# Editing an antibody Fv against succinate dehydrogenase

The target was succinate dehydrogenase from Rhodobacterales, possibly a single domain of it: MRRVTLIIASLAALGACSELSAEGDRIARASAKGVVNGVVANQFPGMNVAPITDCIIDNAAISEVYMIAEAAVVGPTPATSQLILDIAQRPATVECAANTALDSVLLGVR

The starting Fv, with each chain numbered sequentially: VH: EVQLQQSGTVLARPGASVKMSCEASGYIPTFSIMHWVKQRPGQGLEWIGAISLLSGNTSYIQKFKGKAKLTAVTSTTSVYMELSSLTNEDSAVYYCTLTDIPLLENYWGQGTLVTVSA VL: EIVLTQSPVTLSVTPGDSVSLSCRASRDINIFLHWFQQTSHESPRLLIKYATIRDSGIPSRFSGSGSGTDFTLSINSVETEDFGMYFCQQVFNTPLTFGGGTKLEIK

All structures and binding outcomes here were computed, and none was measured.

## Heavy-chain L54I

After L54I in CDR-H2, the predicted interface was plausibly as stable as that of the starting design, which remained the reference. Neither leucine nor its isomer isoleucine held a steady contact with the target, so rearranging this hydrophobic side chain probably mattered little. Heavy-chain Leu104 gained a contact with target Gly24, without evident benefit.

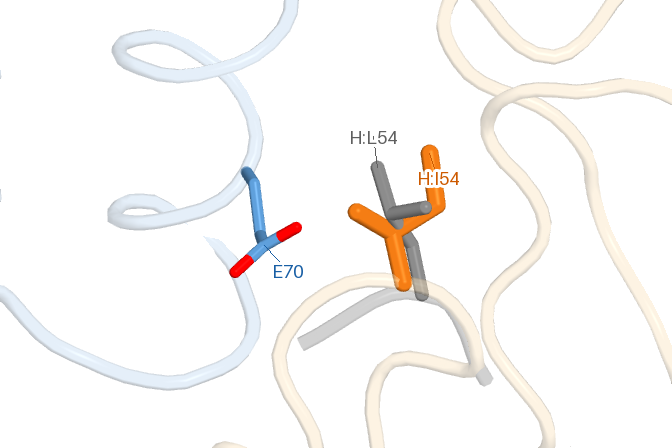
Heavy-chain L54I near target Glu70, with the old side chain in gray, the new one in orange and the target in blue. Dashes in these pictures mark polar contacts in a single prediction; the text counts only contacts that most of the models share.

## Heavy-chain I101L

The predicted affinity conferred by I101L in CDR-H3 exceeded that of the reference. Isoleucine had rested against target Glu70, whereas leucine met target Ala28 and Tyr66. Heavy-chain Phe31 also reached target Ser63, and heavy-chain Leu104 reached target Gly24.

Leucine branches one carbon farther from the backbone than isoleucine, which may have fitted it better between the target's helices. This mutant became the reference.

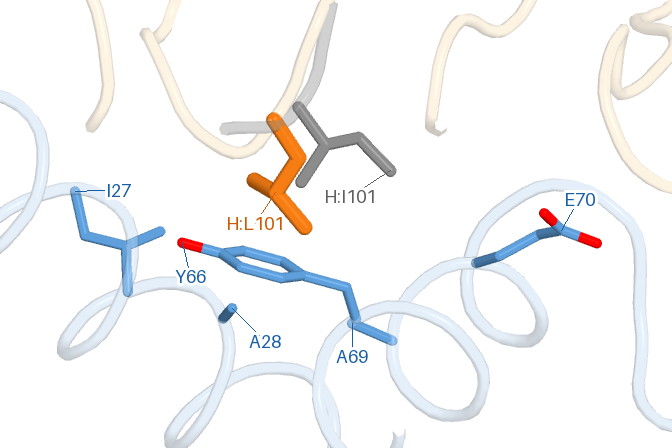
Heavy-chain I101L with target Ile27, Ala28, Tyr66, Ala69 and Glu70.

## Light-chain I53M

The I53M mutant's modelled grip on the target was no tighter or looser than before. At this CDR-L2 position, isoleucine and methionine both lay against target Glu23. Neither can pair with its charge, so the more flexible methionine apparently offered nothing new. The edit was not kept.

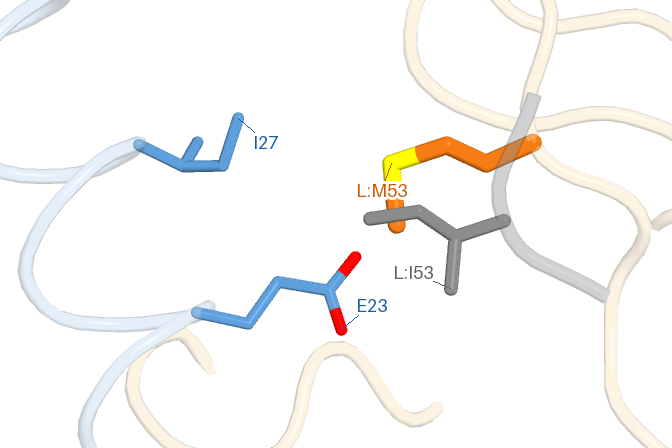
Light-chain I53M with target Glu23 and Ile27.

## Heavy-chain A50F

With A50F in CDR-H2, the binder was predicted to underperform the reference by a wide margin. Alanine had only grazed target Val73 and Val74. The mutant could not be placed reliably on the target, leaving its contacts unknown, but a phenyl ring may simply have been too large for the space a methyl group had occupied. Alanine stayed.

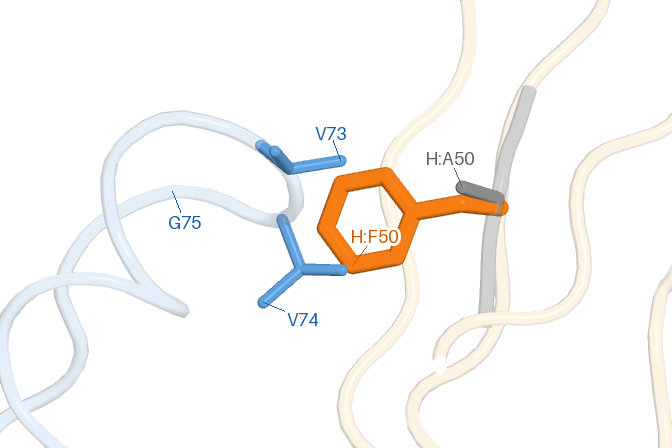
Heavy-chain A50F laid onto the earlier design's pose, with target Val73, Val74 and Gly75.

## Heavy-chain F31I

The modelled interface after F31I in CDR-H1 was plausibly far less stable. Phenylalanine had leaned against target Ser63 and Tyr66, while the isoleucine mutant yielded no trustworthy binding arrangement. A flat aromatic ring probably suited the tyrosine in a way that a branched aliphatic group could not, although both are hydrophobic. The edit was dropped.

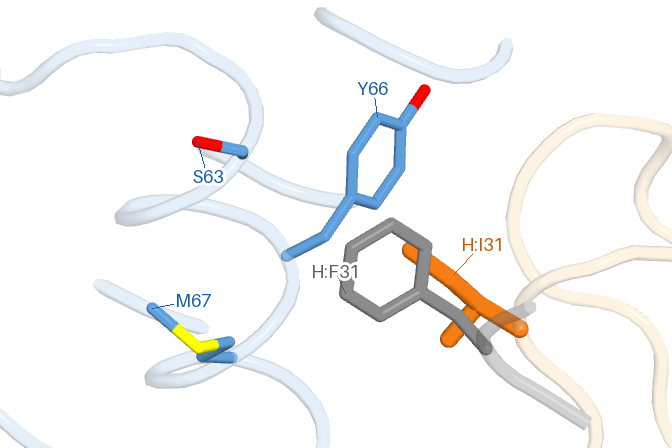
Heavy-chain F31I with target Ser63, Tyr66 and Met67.

## Light-chain L96F

The computed affinity with L96F in CDR-L3 trailed far behind that of the reference. Leucine had only brushed target Val73. Phenylalanine made fuller contact, but the binder shifted on the target.

Heavy-chain Leu101 and Pro102 gained contacts with target Ala69 and Gly24, respectively, while heavy-chain Phe31 and Ile33 lost theirs with target Ser63 and Glu70. The backbone hydrogen bond between light-chain Thr94 and target Ala72 also disappeared. The larger ring seems to have bought local contact at the expense of the overall fit, and leucine was retained.

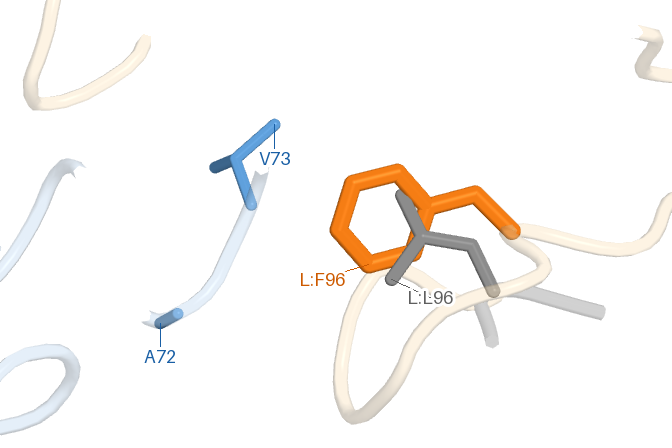
Light-chain L96F with target Ala72 and Val73.

## Heavy-chain P102E

The P102E mutant's predicted grip was tighter than before. Proline and glutamate at this CDR-H3 position both sat against target Tyr66, and heavy-chain Leu101 lost its contact with that residue, so the contacts did not explain the gain. Releasing proline's backbone constraint or adding a charge might have helped. This mutant became the reference, carrying I101L and P102E.

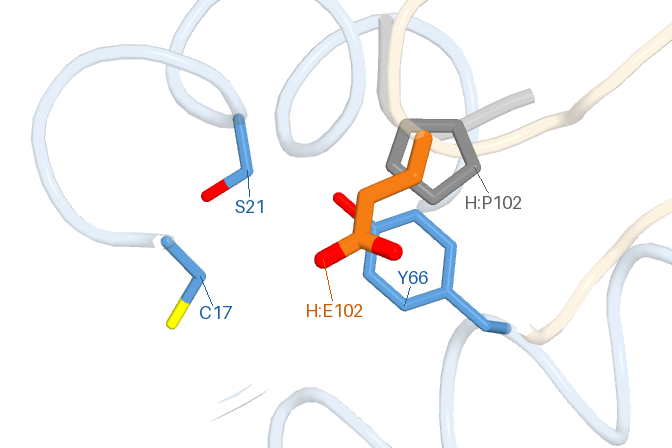
Heavy-chain P102E with target Cys17, Ser21 and Tyr66, the old binder laid onto the new pose.

## Heavy-chain L54R

With L54R in CDR-H2, the binder was predicted to outbind the reference. Leucine had made only glancing contact with target Met67 and Glu70. Arginine settled against the methionine and formed a salt bridge with the glutamate. Heavy-chain Leu101 regained target Tyr66, although heavy-chain Ser55 lost its hydrogen bond to target Glu70 and light-chain Ile53 parted from target Glu23.

Arginine's long hydrocarbon stem and positive tip probably suited this mixed nonpolar and acidic patch. Isoleucine, which had made little difference here, had neither the reach nor the charge. L54R joined the reference.

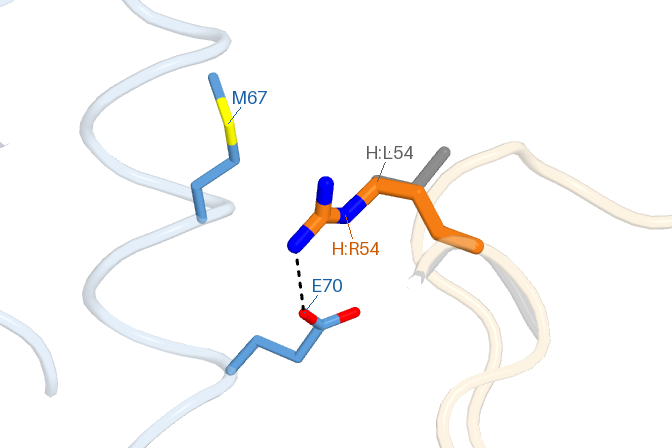
Heavy-chain L54R with target Met67 and Glu70, the old binder laid onto the new pose.

## Light-chain T94S

After T94S in CDR-L3, the computed interface was plausibly as stable as before. Like threonine, serine touched target Val73, hydrogen-bonded to its backbone and made a backbone-to-backbone hydrogen bond with target Ala72. Threonine's extra methyl group therefore seemed dispensable, although heavy-chain Leu103 lost contact with target Leu20. The reference kept threonine.

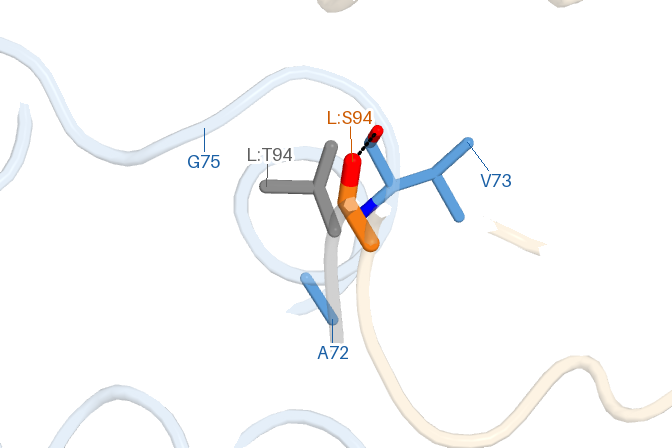
Light-chain T94S with target Ala72, Val73 and Gly75.

## Heavy-chain T58F

The expected affinity with T58F in CDR-H2 roughly equalled that of the reference. Both threonine and phenylalanine merely skimmed target Val74, suggesting that the ring found little to cover. Heavy-chain Ser52 and Leu103 lost their respective contacts with target Val74 and Leu20 at no clear cost. The edit was set aside.

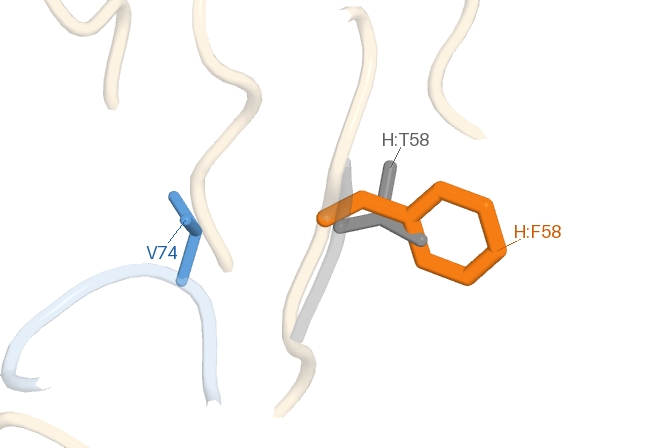
Heavy-chain T58F with target Val74.

## Heavy-chain T58Y

The T58Y mutant's modelled hold on the target was about as tight as before. Tyrosine also stayed at the fringe of target Val74, and its hydroxyl added no hydrogen bond to the target. Light-chain Ile53 recovered target Glu23, while heavy-chain Ser52 lost target Val74. Neither aromatic residue had helped at this CDR-H2 position, and threonine remained.

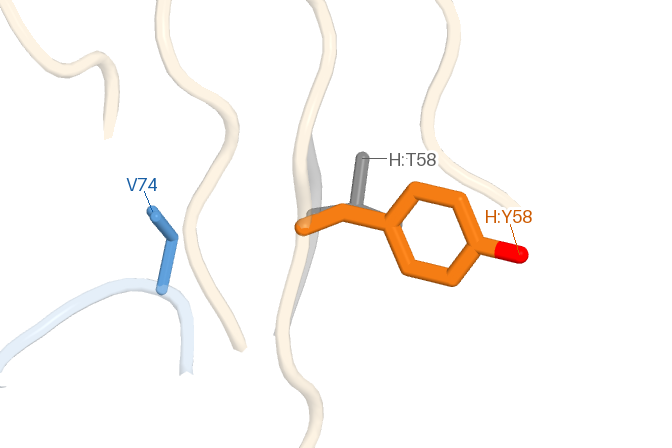
Heavy-chain T58Y with target Val74.

## Light-chain K49L

With the framework edit K49L, the binder was predicted to underperform the reference. Neither lysine nor leucine touched the target consistently, yet heavy-chain Leu101 lost target Tyr66 and Ala69, and heavy-chain Leu103 lost target Leu20. The lysine may have acted indirectly, by helping to position CDR-H3. It was retained.

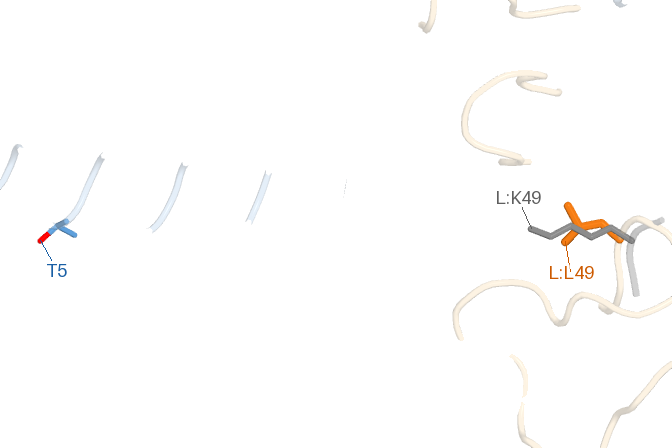
Light-chain K49L with target Thr5.

## Heavy-chain T99M

The predicted interface after T99M in CDR-H3 was plausibly no more or less stable. Neither threonine nor the longer methionine made lasting contact with the target, which may explain the tolerance. Heavy-chain Leu101 lost target Tyr66 without an evident penalty. The reference was unchanged.

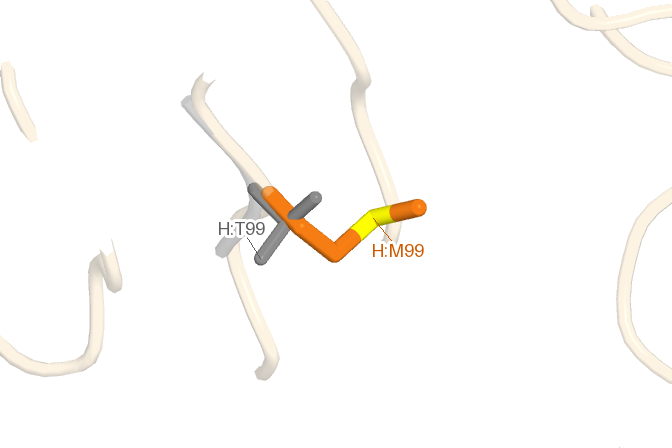
Heavy-chain T99M, with no target residue close enough to be drawn.

## Heavy-chain E102P

The computed affinity conferred by E102P, which restored the original CDR-H3 proline, trailed that of the reference. Both residues again contacted target Tyr66. Heavy-chain Leu103 lost target Leu20, but neutral edits had shown that loss too, making it a weak explanation. Glutamate stayed, having now been favored both with and without heavy-chain Arg54.

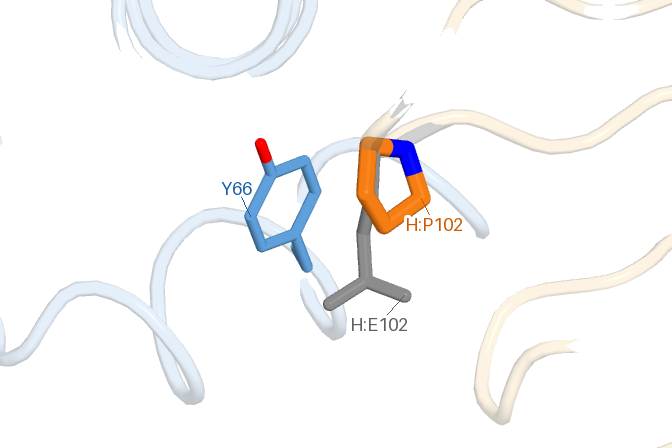
Heavy-chain E102P with target Tyr66.

## Light-chain T52S

The T52S mutant's expected grip was no tighter or looser than before. This CDR-L2 position had no stable target contact as either threonine or serine, so removing a methyl group probably changed little. Light-chain Ile53 regained target Glu23, and heavy-chain Leu103 lost target Leu20. The edit was not carried forward.

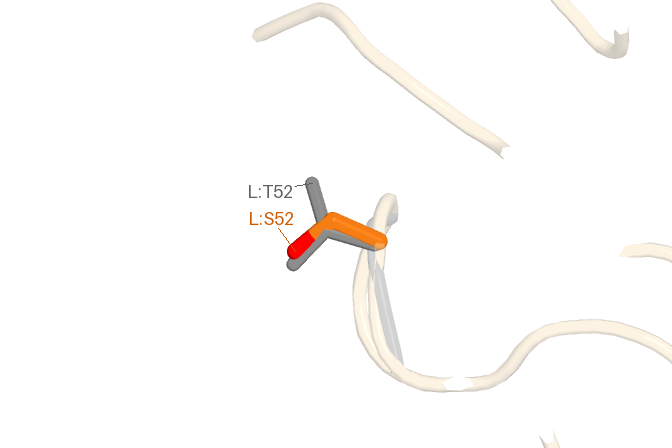
Light-chain T52S, the old binder laid onto the new pose, with no target residue near enough to be drawn.

## The final design: heavy-chain L54R, I101L and P102E

The best design combined these three edits. Its interface was modelled with confidence, and it was predicted to bind far better than the starting Fv.

Final sequence: VH: EVQLQQSGTVLARPGASVKMSCEASGYIPTFSIMHWVKQRPGQGLEWIGAISLRSGNTSYIQKFKGKAKLTAVTSTTSVYMELSSLTNEDSAVYYCTLTDLELLENYWGQGTLVTVSA VL: EIVLTQSPVTLSVTPGDSVSLSCRASRDINIFLHWFQQTSHESPRLLIKYATIRDSGIPSRFSGSGSGTDFTLSINSVETEDFGMYFCQQVFNTPLTFGGGTKLEIK

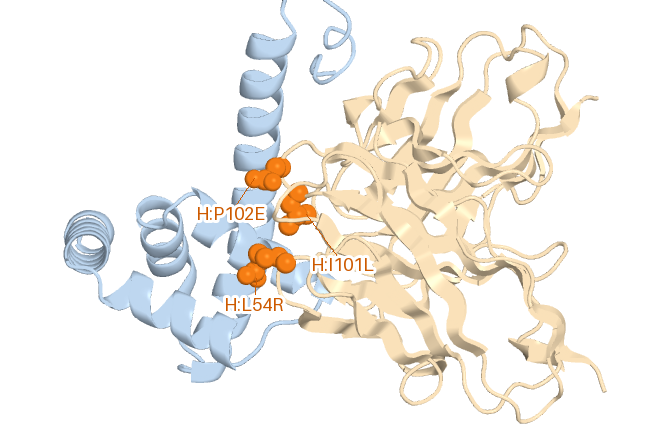
The whole final complex, with the target in pale blue, the binder in pale orange and the side chains from heavy-chain L54R, I101L and P102E as orange spheres.

## What the predictions favored

Much of the modelled interface lay along the target's helical stretch from Ser63 to Val74. There the predictions favored an aromatic ring at heavy-chain position 31, against target Ser63, Tyr66 and Met67, and a long, positive side chain at heavy-chain position 54, spanning target Met67 and Glu70. In CDR-H3 they preferred leucine to isoleucine at position 101, against target Tyr66, Ala69 and Glu70, and glutamate to proline at position 102, for reasons that remained unclear.

Small hydroxyl-bearing residues supplied hydrogen bonds: heavy-chain Ser52 to target Glu70, and threonine or serine at light-chain position 94 to the backbone of target Ala72 and Val73. Heavy-chain Ile33 covered target Glu70 and Val73, while heavy-chain Asn57 and Ser59 met target Val74. The target's other helical stretch, from Leu20 to Ser31, lay against the nonpolar and aromatic side chains of heavy-chain Leu103 and Leu104 and light-chain Phe32 and Tyr50, none of which was varied.

The predictions argued most strongly against placing bulky rings at heavy-chain position 50 or light-chain position 96, both near target Val73, and against exchanging heavy-chain Phe31 for isoleucine. They also favored keeping light-chain Lys49 over leucine, even though it made no steady contact with the target.